The site on this target sets a mixed chemical problem. One helix offers glutamates, with arginines close by and a small nonpolar patch of alanine and leucine among them. A neighboring loop adds another glutamate, and a strand edge contributes serine, tyrosine, isoleucine and proline. A binder therefore has to answer negative charge without crowding positive charge, and still cover the greasy surface in between. The target is an Lrp/AsnC ligand binding domain-containing protein from Rhodobacterales, and the binder is an antibody Fv made of a VH and a VL chain. Every structure and every outcome described here was computed, not measured, and whether any of these designs really binds is unknown. Changes were tried one after another, each on the best design so far, called the parent. Residues are numbered sequentially along each chain.

Target sequence: MSTCVFIQIRCKPGTTYRVAEEIALRELHSELYSTSGDFDLLMKVYIPGGEDVGKYINDRLLDIDGIERSLTTMTYKVF

Starting design, VH and VL: VH: QVQLQQSGPELVRPGASVKMSCKASGYDITKYRVHWVKQRPGQALEWIGMINPDTGYQTLNQKFRGKATLNVDKSSNTAYMQLSSLTSEDSAVYYCARYFRALDYWGQGTTLTVSS VL: DIQMTQSPASLSASVGETVTITCRASENIIRLLTWYQQKQGKSPQLLVYNRNKLAEGVPSRFSGSGSGTQFSLKINSLQPEDFGGYFCQHTLSARRTFGGGTKLEVK

This is the structural model for those sequences.
């Protein structure tokens, strides 16, 4: 079973669209939004069952220039 | 070396369903998303939807919700699309394609003819 | 959905001419535009991705340009094998759309 997670991404100043472009080019997301507040992007991702979530994300986001930090929120129950 | 081999032509009656296949060779189908595209004769390409074979996540063009169903059999390295409640408007060539930065490899297409 | 408007719908040209095909998006797609070539009776083939990156084996006479909402494919010094269909596609959102296509015909 896959796991749905949400990733908030904080980008270096002036890089948000470049980061979004690379995420979209790699087709990493199910959904991707620009956001206001402390983070610049919100990404919805499905992780394959049995994967280490942290490693899966790091392996696929590691080399995208412009990401300052990310915050991953696990999900459990859908209402 | 990378290939997507699609199933052969289909001639069906209105109201029937059809299931067409897209077999990947030269790579593991679970590594890349599979997209499906419709093309009626002499017309533009129309995106149907895509599936992530690794997670089962899929999304469809709203026009094809309730019409198309996407599946993958990991053990046979094959993607499938089923079209239901067929009408003459469904007569077209249907392509599968792999996504890596773009639709970089395409199947040869499956021709569907819906005729009474 | 993001609408892709491609022009011209058809174009006649001679071998050796230079042609330009355009594609306009209904909203900003950054540089996430892809061009495909489709010869009659064949499946589409990737030509240019991410605005201006050539796929493997694509000759340098093809070039893509643009950003935001306005994009172009330029073909310098047309060769006989260049005649056929051309389609743009955005790759910004998961719900992809294609342009209406351009048929490039020999004059």
């Amino acid at each position: 079973m896959s796991t749905c997670v949400f990733i908030q991404i904080r980008c270096k100043p002036g890089t948000t669209y470049r980061v979004a472009e690379e995420i979209a080019l790699r087709e990493l997301h199910s959904e991707l939004y620009s956001t206001s507040g402390d983070f610049d992007l919100l990404m919805k991702v499905y992780i394959p069952g049995g994967e280490d979530v942290g490693k899966y994300i790091n392996d696929r986001l590691l080399d995208i220039d412009g990401i300052e930090r990310s915050l991953t929120t696990m999900t459990y129950k859908v209402f | 070396q990378v290939q997507l081999q699609q199933s052969g032509p289909e001639l069906v009656r209105p109201g029937a369903s059809v299931k067409m296949s897209c077999k990947a060779s030269g790579y593991d189908i679970t590594k890349y998303r599979v997209h499906w595209v419709k093309q009626r004769p002499g017309q533009a390409l129309e995106w149907i939807g895509m599936i992530n074979p690794d997670t089962g996540y899929q999304t469809l063009n709203q026009k094809f919700r309730g019409k198309a169903t996407l599946n993958v059999d990991k053990s046979s390295n094959t993607a499938y699309m089923q079209l239901s409640s067929l009408t003459s408007e469904d007569s077209a060539v249907y392509y599968c394609a792999r996504y890596f930065r773009a639709l970089d490899y395409w199947g040869q297409g499956t021709t569907l003819t819906v005729s009474s | 959905d993001i609408q892709m408007t491609q022009s011209p719908a058809s174009l006649s040209a001679s071998v050796g001419e230079t042609v330009t095909i355009t594609c306009r998006a209904s909203e900003n797609i950054i540089r996430l535009l892809t061009w495909y070539q489709q010869k009659q009776g064949k499946s589409p083939q990737l030509l240019v991705y991410n605005r201006n990156k050539l796929a493997e084996g694509v000759p340098s006479r093809f070039s893509g340009s643009g950003s935001g909402t306005q994009f172009s494919l330029k073909i310098n010094s047309l060769q006989p094998e260049d005649f056929g269909g051309y389609f743009c596609q955005h790759t910004l959102s998961a719900r992809r759309t294609f342009g209406g296509g351009t048929k490039l015909e020999v004059k």

In the starting model, VH Arg33 (CDR-H1) formed a salt bridge with target Glu27, and its side chain hydrogen-bonded to the backbone of Glu27 and His29. VL Arg96 (CDR-L3) also paired with Glu27, and VH His35 hydrogen-bonded to it. VL Arg31 (CDR-L1) paired with Glu21, and VH Arg101 (CDR-H3) with Glu22. VL Ile30 and Leu32 lay along the helix, while VH Asp54, Thr55 and Tyr57 (CDR-H2) covered the strand edge.

The first mutant carried VL Leu32→Arg in CDR-L1. Leu32 had packed against target Glu21, Ala24 and Leu25. Predicted affinity was much lower, and the parent was kept. The model gave no trustworthy placement for Arg32. A long, charged side chain was probably a poor match for the nonpolar surface of Ala24 and Leu25, even with Glu21 nearby.

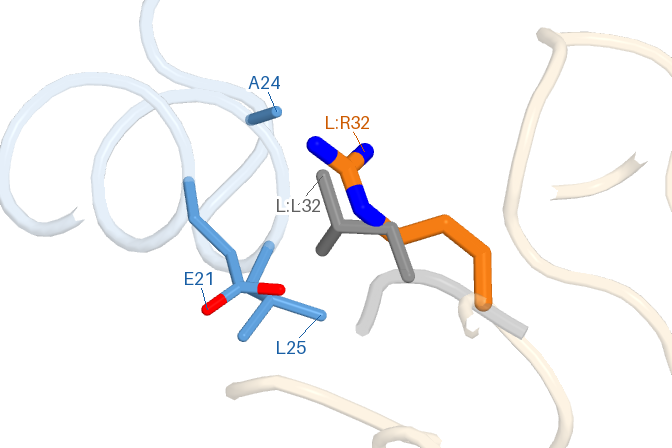
VL Leu32→Arg beside target Glu21, Ala24 and Leu25, with the old side chain in gray, the new one in orange and the target's residues in blue. Throughout, dashed lines are the polar contacts of just the one model drawn; the text goes by what most predictions agree on, which may be fewer bonds.

The next change was VH Arg101→Leu in CDR-H3. Arg101 had formed a salt bridge with target Glu22 and packed on Leu25, but it also sat near the like charge of Arg26. Predicted affinity was essentially unchanged, so the parent stayed in place. Leu101 kept the packing on Leu25 and lost the salt bridge. A nonpolar side chain against Leu25 may have made up for the missing charge pair.

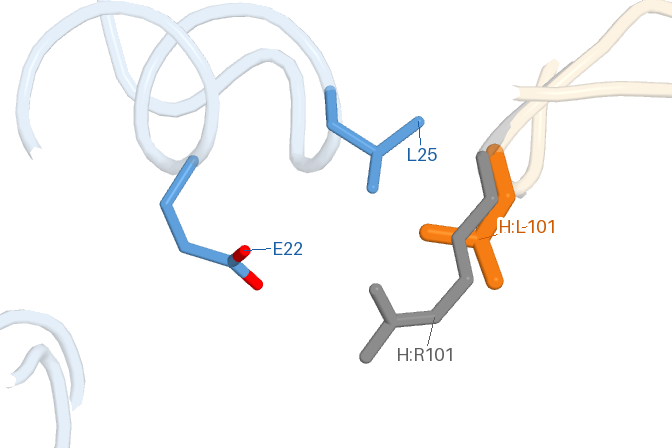
VH Arg101→Leu beside target Glu22 and Leu25.

The same position was then changed by VH Arg101→Ile, again replacing the side chain that paired with target Glu22 and packed on Leu25. This time predicted affinity was much lower, and the parent was retained. Ile101 could not be placed with confidence. Isoleucine is about as nonpolar as leucine, so greasiness alone did not settle the matter here, and the contacts do not explain the gap between the two.

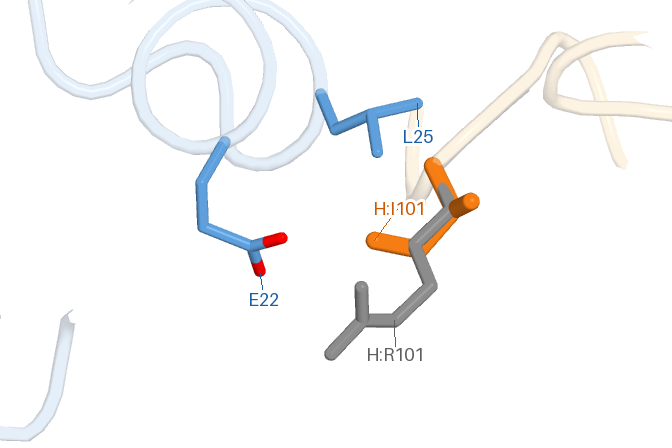
VH Arg101→Ile beside target Glu22 and Leu25.

Three changes came together in the following mutant: VH Tyr57→Asp, VL Leu32→Phe and VL Arg96→Leu. Tyr57 had packed on target Ser30 and Tyr46, Leu32 on Glu21, Ala24 and Leu25, and Arg96 had paired with Glu27. The combination had much lower predicted affinity and was not carried forward. None of the three new side chains had a reliable position. The mutant gave up an aromatic ring at the strand and a positive charge facing Glu27, which may have contributed, but the changes cannot be judged separately.

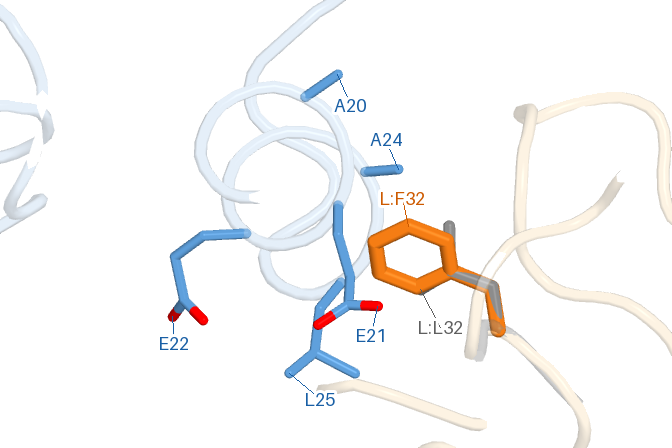
VL Leu32→Phe, laid onto the earlier design's pose, near target Ala20, Glu21, Glu22, Ala24 and Leu25.

VH Arg101→Phe put an aromatic ring at the CDR-H3 position that had paired with target Glu22 and packed on Leu25. Predicted affinity fell to a much lower level, leaving the parent as it was. The modelled position of Phe101 was too uncertain to read contacts from. The ring cannot pair with Glu22 as arginine did, but Leu101 lacked that pairing too, so the cause remains open.

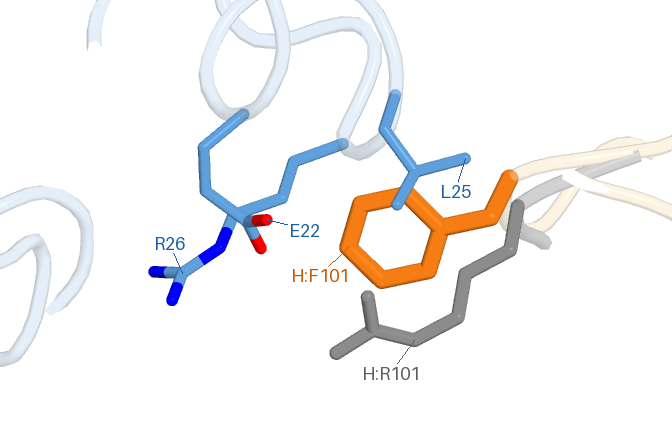
VH Arg101→Phe, laid onto the earlier design's pose, near target Glu22, Leu25 and Arg26.

In CDR-L3, the change VL Ala94→Tyr was made at a residue that had only grazed target Ser30. Predicted affinity was lower, and Ala94 was kept. Tyr94 still made no more than a glancing contact with Ser30. The large side chain thus gained no visible partner, though the contacts do not show why the mutant ranked below the parent.

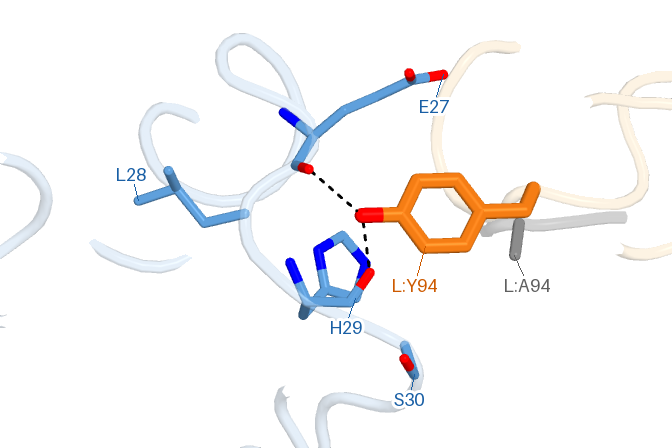
VL Ala94→Tyr near target Glu27, Leu28, His29 and Ser30.

VH Arg33→Asp reversed the charge of a CDR-H1 residue that had formed a salt bridge with target Glu27, packed on it, and hydrogen-bonded to the backbone of Glu27 and His29. The result was a much lower predicted affinity, and the parent stood. No dependable pose was available for Asp33. The likely reason is electrostatic: a negative side chain would repel Glu27 where a positive one had attracted it.

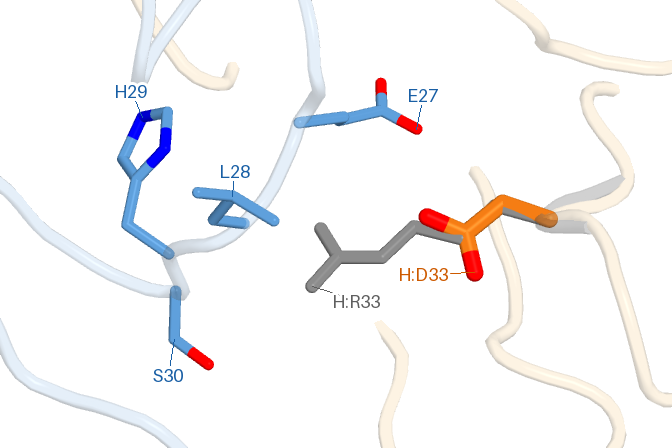
VH Arg33→Asp, laid onto the earlier design's pose, near target Glu27, Leu28, His29 and Ser30.

A gentler set of changes followed: VH Arg33→Lys, VL Arg31→Lys and VL Leu32→Ile. Arg33 had held target Glu27 and the backbone of His29. Arg31 had packed on and paired with Glu21, with its own backbone also hydrogen-bonded there, and Leu32 had packed on Glu21, Ala24 and Leu25. Predicted affinity was lower, and none of the changes was kept. The new side chains were not placed confidently. Lysine keeps the positive charge but has fewer hydrogen-bonding groups than arginine, which may have cost contacts, although the trial does not separate the three changes.

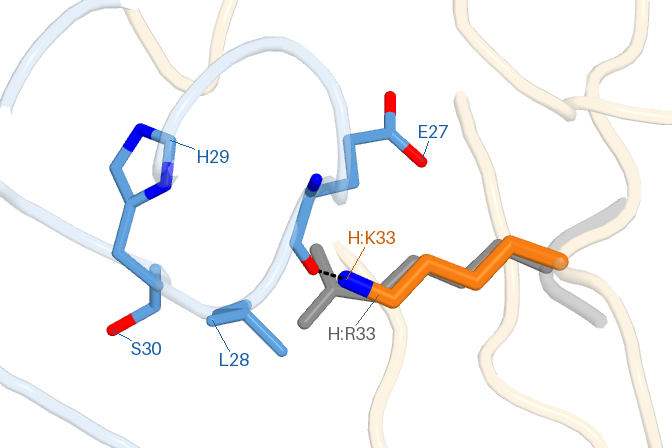
VH Arg33→Lys near target Glu27, Leu28, His29 and Ser30.

VL Asn28→Pro altered the edge of CDR-L1, where Asn28 had made only slight contact with target Tyr17. Predicted affinity was about the same, and the parent was kept. Pro28 had no lasting contact with the target, and the salt bridge between VH Arg33 and Glu27 was no longer seen in the model. Asn28 had little contact to lose, which may be why its replacement mattered so little.

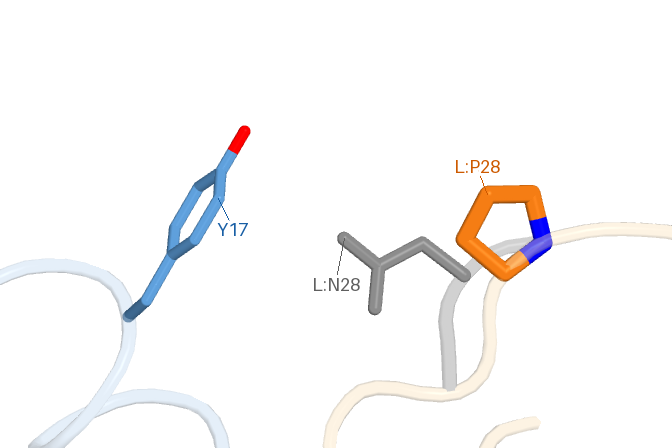
VL Asn28→Pro near target Tyr17.

VL Ile30→Leu exchanged one nonpolar CDR-L1 side chain for another of the same size. Ile30 had packed on target Tyr17 and Glu21. Predicted affinity was higher, and the mutant became the new parent, carrying Leu30 forward. Leu30 packed on the same two residues. The two side chains differ in shape, which may have improved the fit, but the listed contacts do not show the source of the gain.

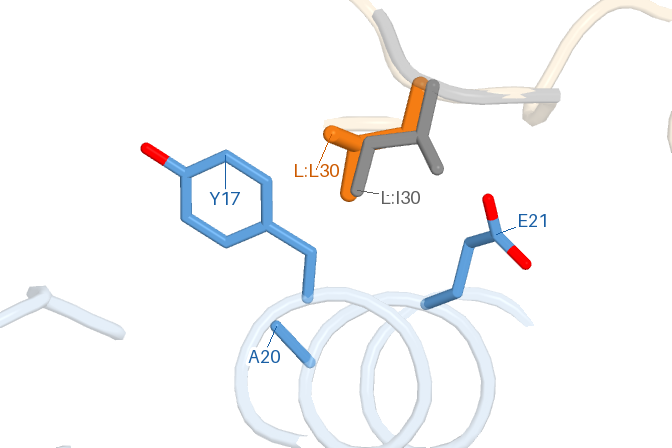
VL Ile30→Leu beside target Tyr17, Ala20 and Glu21.

On this parent, VH Arg101→Gln replaced the CDR-H3 arginine that paired with target Glu22, packed on Leu25 and lay near Arg26. Predicted affinity was lower, and Arg101 was retained. Gln101 still packed on Leu25 but had no contact with Glu22. Being uncharged, glutamine cannot form the salt bridge, and being polar, it probably suits Leu25 less well than leucine did.

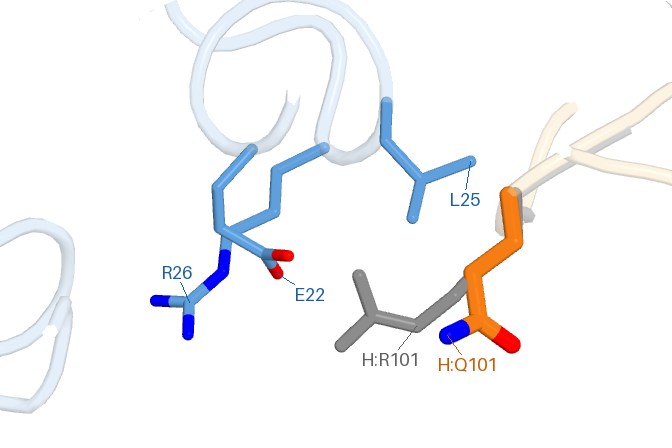
VH Arg101→Gln near target Glu22, Leu25 and Arg26.

VH Thr55→Val concerned the CDR-H2 residue packed on target Ser2, Tyr46 and Pro48. There was no real difference in predicted affinity, and the parent, with Thr55, was kept. Val55 held all three contacts and added packing on Ile47. That extra contact is reasonable for a nonpolar side chain, but by itself it brought no predicted gain.

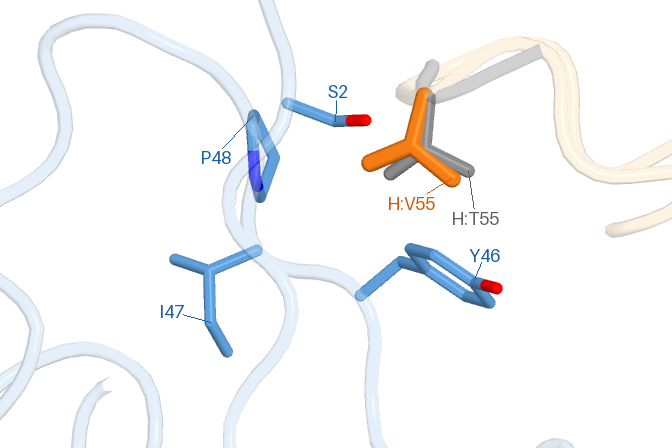
VH Thr55→Val beside target Ser2, Tyr46, Ile47 and Pro48.

VH Tyr99→Phe removed a single hydroxyl group from CDR-H3. The side chain of Tyr99 had hydrogen-bonded to the backbone of target Leu25, and the residue had packed on Glu27. Predicted affinity was higher, and Phe99 joined Leu30 in the new parent. Phe99 packed on both Leu25 and Glu27. Elsewhere, the side chain of VH Tyr57 now hydrogen-bonded to the backbone of Ser30, VH Arg101 formed a backbone-to-backbone hydrogen bond with Leu25, and Arg101 no longer sat close to Arg26. The less polar ring probably suited Leu25 well enough to outweigh the lost hydrogen bond.

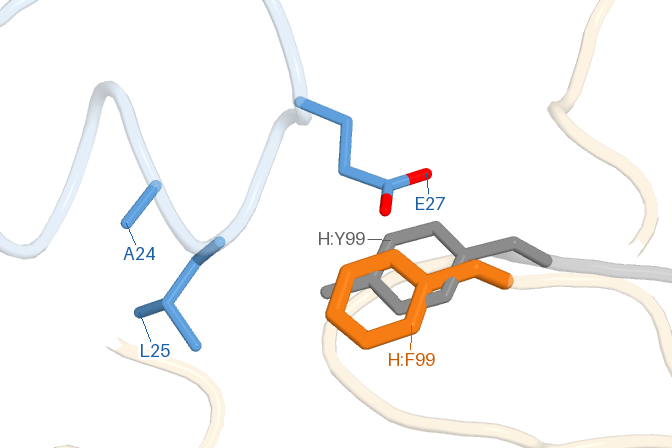
VH Tyr99→Phe beside target Ala24, Leu25 and Glu27.

VL Leu30→Gly then stripped the side chain from the CDR-L1 position that packed on target Tyr17 and Glu21. Predicted affinity was much lower, and the parent kept Leu30. Gly30 made no stable contact, and neighboring VL Arg31 lost its packing on Arg18. With no side chain, glycine presumably left the surface at Tyr17 and Glu21 uncovered.

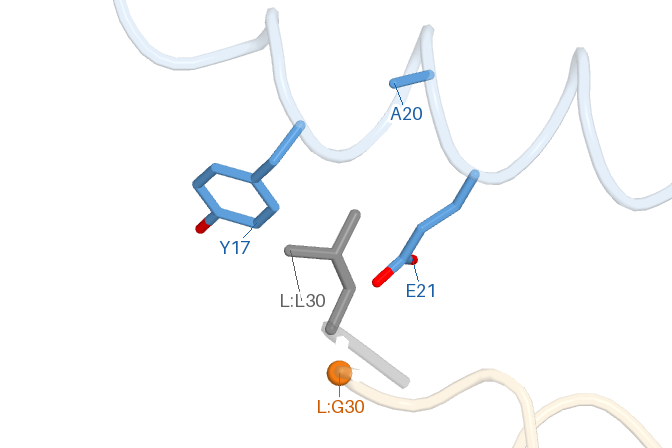
VL Leu30→Gly near target Tyr17, Ala20 and Glu21.

A four-change mutant combined VH Arg33→Ser, VH Phe99→His, VH Phe100→Ser and VL Leu30→Phe. Arg33 had packed on target Glu27 and hydrogen-bonded to the backbone of Glu27 and His29. Phe99 had packed on Leu25 and Glu27, Phe100 had grazed Leu25, and Leu30 had packed on Tyr17 and Glu21. Predicted affinity was much lower, and all four changes were dropped. Ser33 hydrogen-bonded to Glu27 but no longer reached His29. His99 hydrogen-bonded to the backbone of Leu25 and packed only on Glu27, Ser100 made slight contact with Leu25 and Arg26, and Phe30 kept the contacts of Leu30. VH Thr55 gained a backbone hydrogen bond to Ser2, but the hydrogen bonds from Tyr57 to Ser30 and from Arg101 to Leu25 disappeared, and Arg101 again lay near Arg26. The loss of arginine's reach and of nonpolar cover on Leu25 may both have counted, with no way to divide the effect.

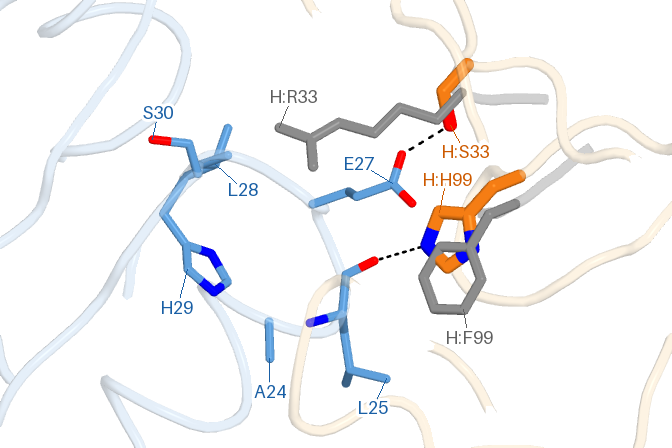
VH Phe99→His and VH Arg33→Ser near target Ala24, Leu25, Glu27, Leu28, His29 and Ser30.

The next mutant joined VH Asp54→Glu + Thr55→Val + Arg101→Tyr. Asp54 had packed on target Pro48, Thr55 on Ser2, Tyr46 and Pro48, and Arg101 on Leu25, to which it was also joined backbone to backbone. Predicted affinity was higher, and all three changes entered the new parent. Glu54 packed on Pro48 and Tyr56 and hydrogen-bonded to Tyr56. Val55 again added Ile47. Tyr101 kept the backbone link, hydrogen-bonded to Glu22 and packed on Glu22, Leu25 and Arg26. Tyrosine can offer both a ring and a hydroxyl group, which may suit this mixed spot, but the gain belongs to the set, since only Thr55→Val had been tried alone, on an earlier parent and without effect.

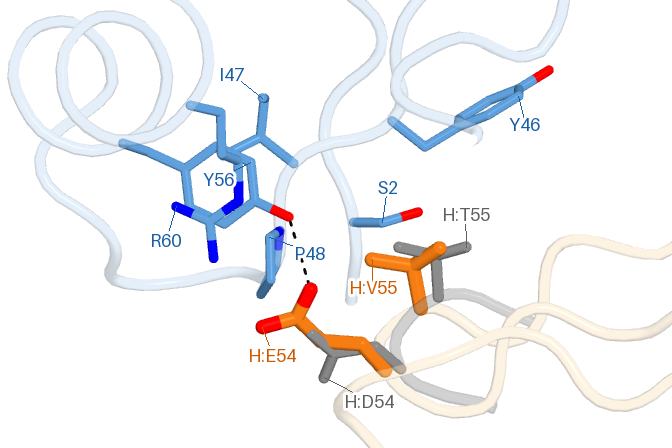
VH Thr55→Val and VH Asp54→Glu near target Ser2, Tyr46, Ile47, Pro48, Tyr56 and Arg60.

Four further changes were then combined: VH Gln58→Ile, VH Ala102→Gly, VH Asp104→Asn and VL Thr91→Ile. The three VH residues had no lasting contact with the target, and Thr91, in CDR-L3, had only skimmed Ala24 and Leu25. Predicted affinity was higher, and the whole set was carried forward. Ile91 now packed on Ala24 and Leu25, and VH Phe100 packed on Arg26, while the three changed VH residues still lacked steady contacts. A larger nonpolar side chain at position 91 plausibly suits the Ala24 and Leu25 patch, but the shares of the four changes are unknown.

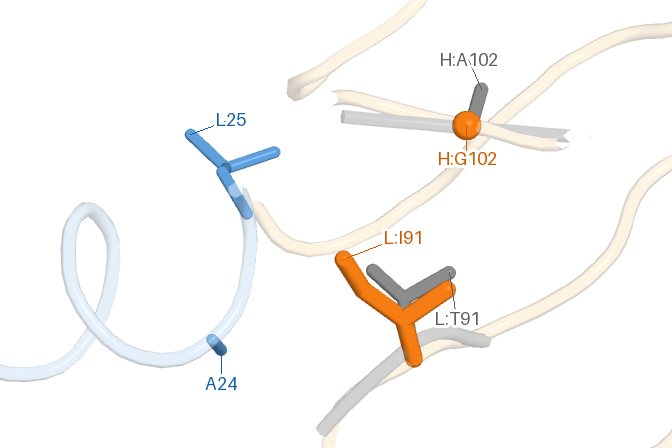
VL Thr91→Ile and VH Ala102→Gly near target Ala24 and Leu25.

Another mutant brought together VH Arg33→Thr, VH Glu54→Met, VH Phe99→Glu and VL Arg96→Ser. Arg33 had held target Glu27 and the backbone of His29. Glu54 had packed on Pro48 and Tyr56, hydrogen-bonded to Tyr56 and formed a salt bridge with Arg60. Phe99 had packed on Leu25 and Glu27, and Arg96 had paired with Glu27. Predicted affinity was much lower, and the parent was left unchanged. None of the new side chains could be positioned reliably. The set removed two positive charges near Glu27 and added a negative one, so repulsion is a likely contributor, though the changes were not tested apart.

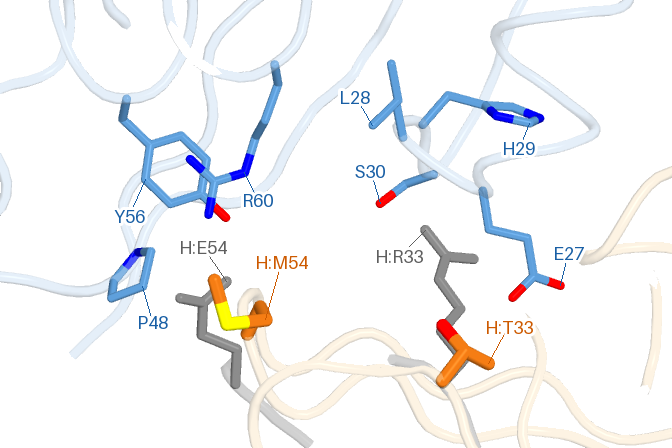
VH Glu54→Met and VH Arg33→Thr, laid onto the earlier design's pose, near target Glu27, Leu28, His29, Ser30, Pro48, Tyr56 and Arg60.

The best design overall was therefore the parent of that mutant. It carried VH Asp54→Glu, Thr55→Val, Gln58→Ile, Tyr99→Phe, Arg101→Tyr, Ala102→Gly and Asp104→Asn, with VL Ile30→Leu and Thr91→Ile. Its predicted affinity was much higher than that of the starting design.

Best design, VH and VL: VH: QVQLQQSGPELVRPGASVKMSCKASGYDITKYRVHWVKQRPGQALEWIGMINPEVGYITLNQKFRGKATLNVDKSSNTAYMQLSSLTSEDSAVYYCARFFYGLNYWGQGTTLTVSS VL: DIQMTQSPASLSASVGETVTITCRASENILRLLTWYQQKQGKSPQLLVYNRNKLAEGVPSRFSGSGSGTQFSLKINSLQPEDFGGYFCQHILSARRTFGGGTKLEVK

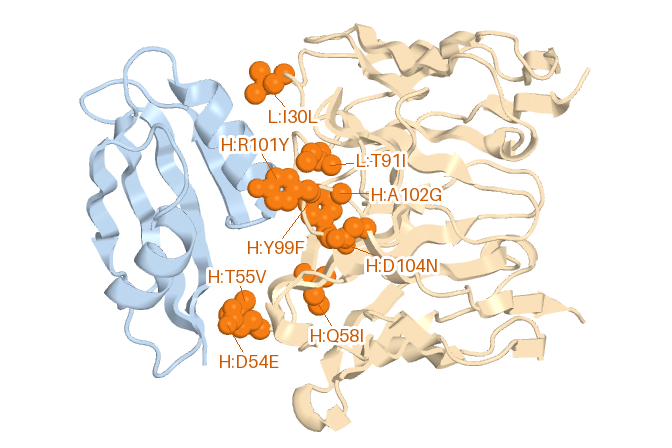
The whole final complex, with the target in pale blue, the binder in pale orange, and the side chains that differ from the start shown as orange spheres.

Taken together, the predictions favor a binder that meets this target's glutamates with well-placed polar or positive groups and covers the nonpolar patch between them. Around Glu27, they favor arginine at VH 33. Aspartate there was strongly disfavored on its own, and lysine, serine and threonine appeared only in combinations that ranked lower. VL Arg96 also pairs with Glu27, and both combinations that removed it did much worse, although neither isolates its role. VL Arg31 pairs with Glu21 and was changed only once, to lysine, within a set that ranked lower.

Over Ala24 and Leu25, the predictions favor nonpolar side chains: leucine at VL 32, phenylalanine at VH 99 and, with less certainty, isoleucine at VL 91. A charge at VL 32 was clearly disfavored. Leucine at VL 30, against Tyr17 and Glu21, was preferred to isoleucine, and glycine there was strongly disfavored.

VH 101 needs the most care, because it faces Glu22, Leu25 and Arg26 together. Tyrosine was the choice in the best design, but it was never tested alone. Leucine matched arginine, glutamine fell below it, and isoleucine and phenylalanine fell far below, so similar side chains cannot be assumed to be interchangeable there. At the strand edge, glutamate at VH 54 can reach Tyr56 and Arg60, and valine at VH 55 is tolerated, with the benefit of the glutamate still unproven in isolation.

What the predictions advise against is placing negative charge near Glu27, baring the surface by Tyr17 and Glu21, and adding bulk at VL 94, where a larger side chain found no new partner.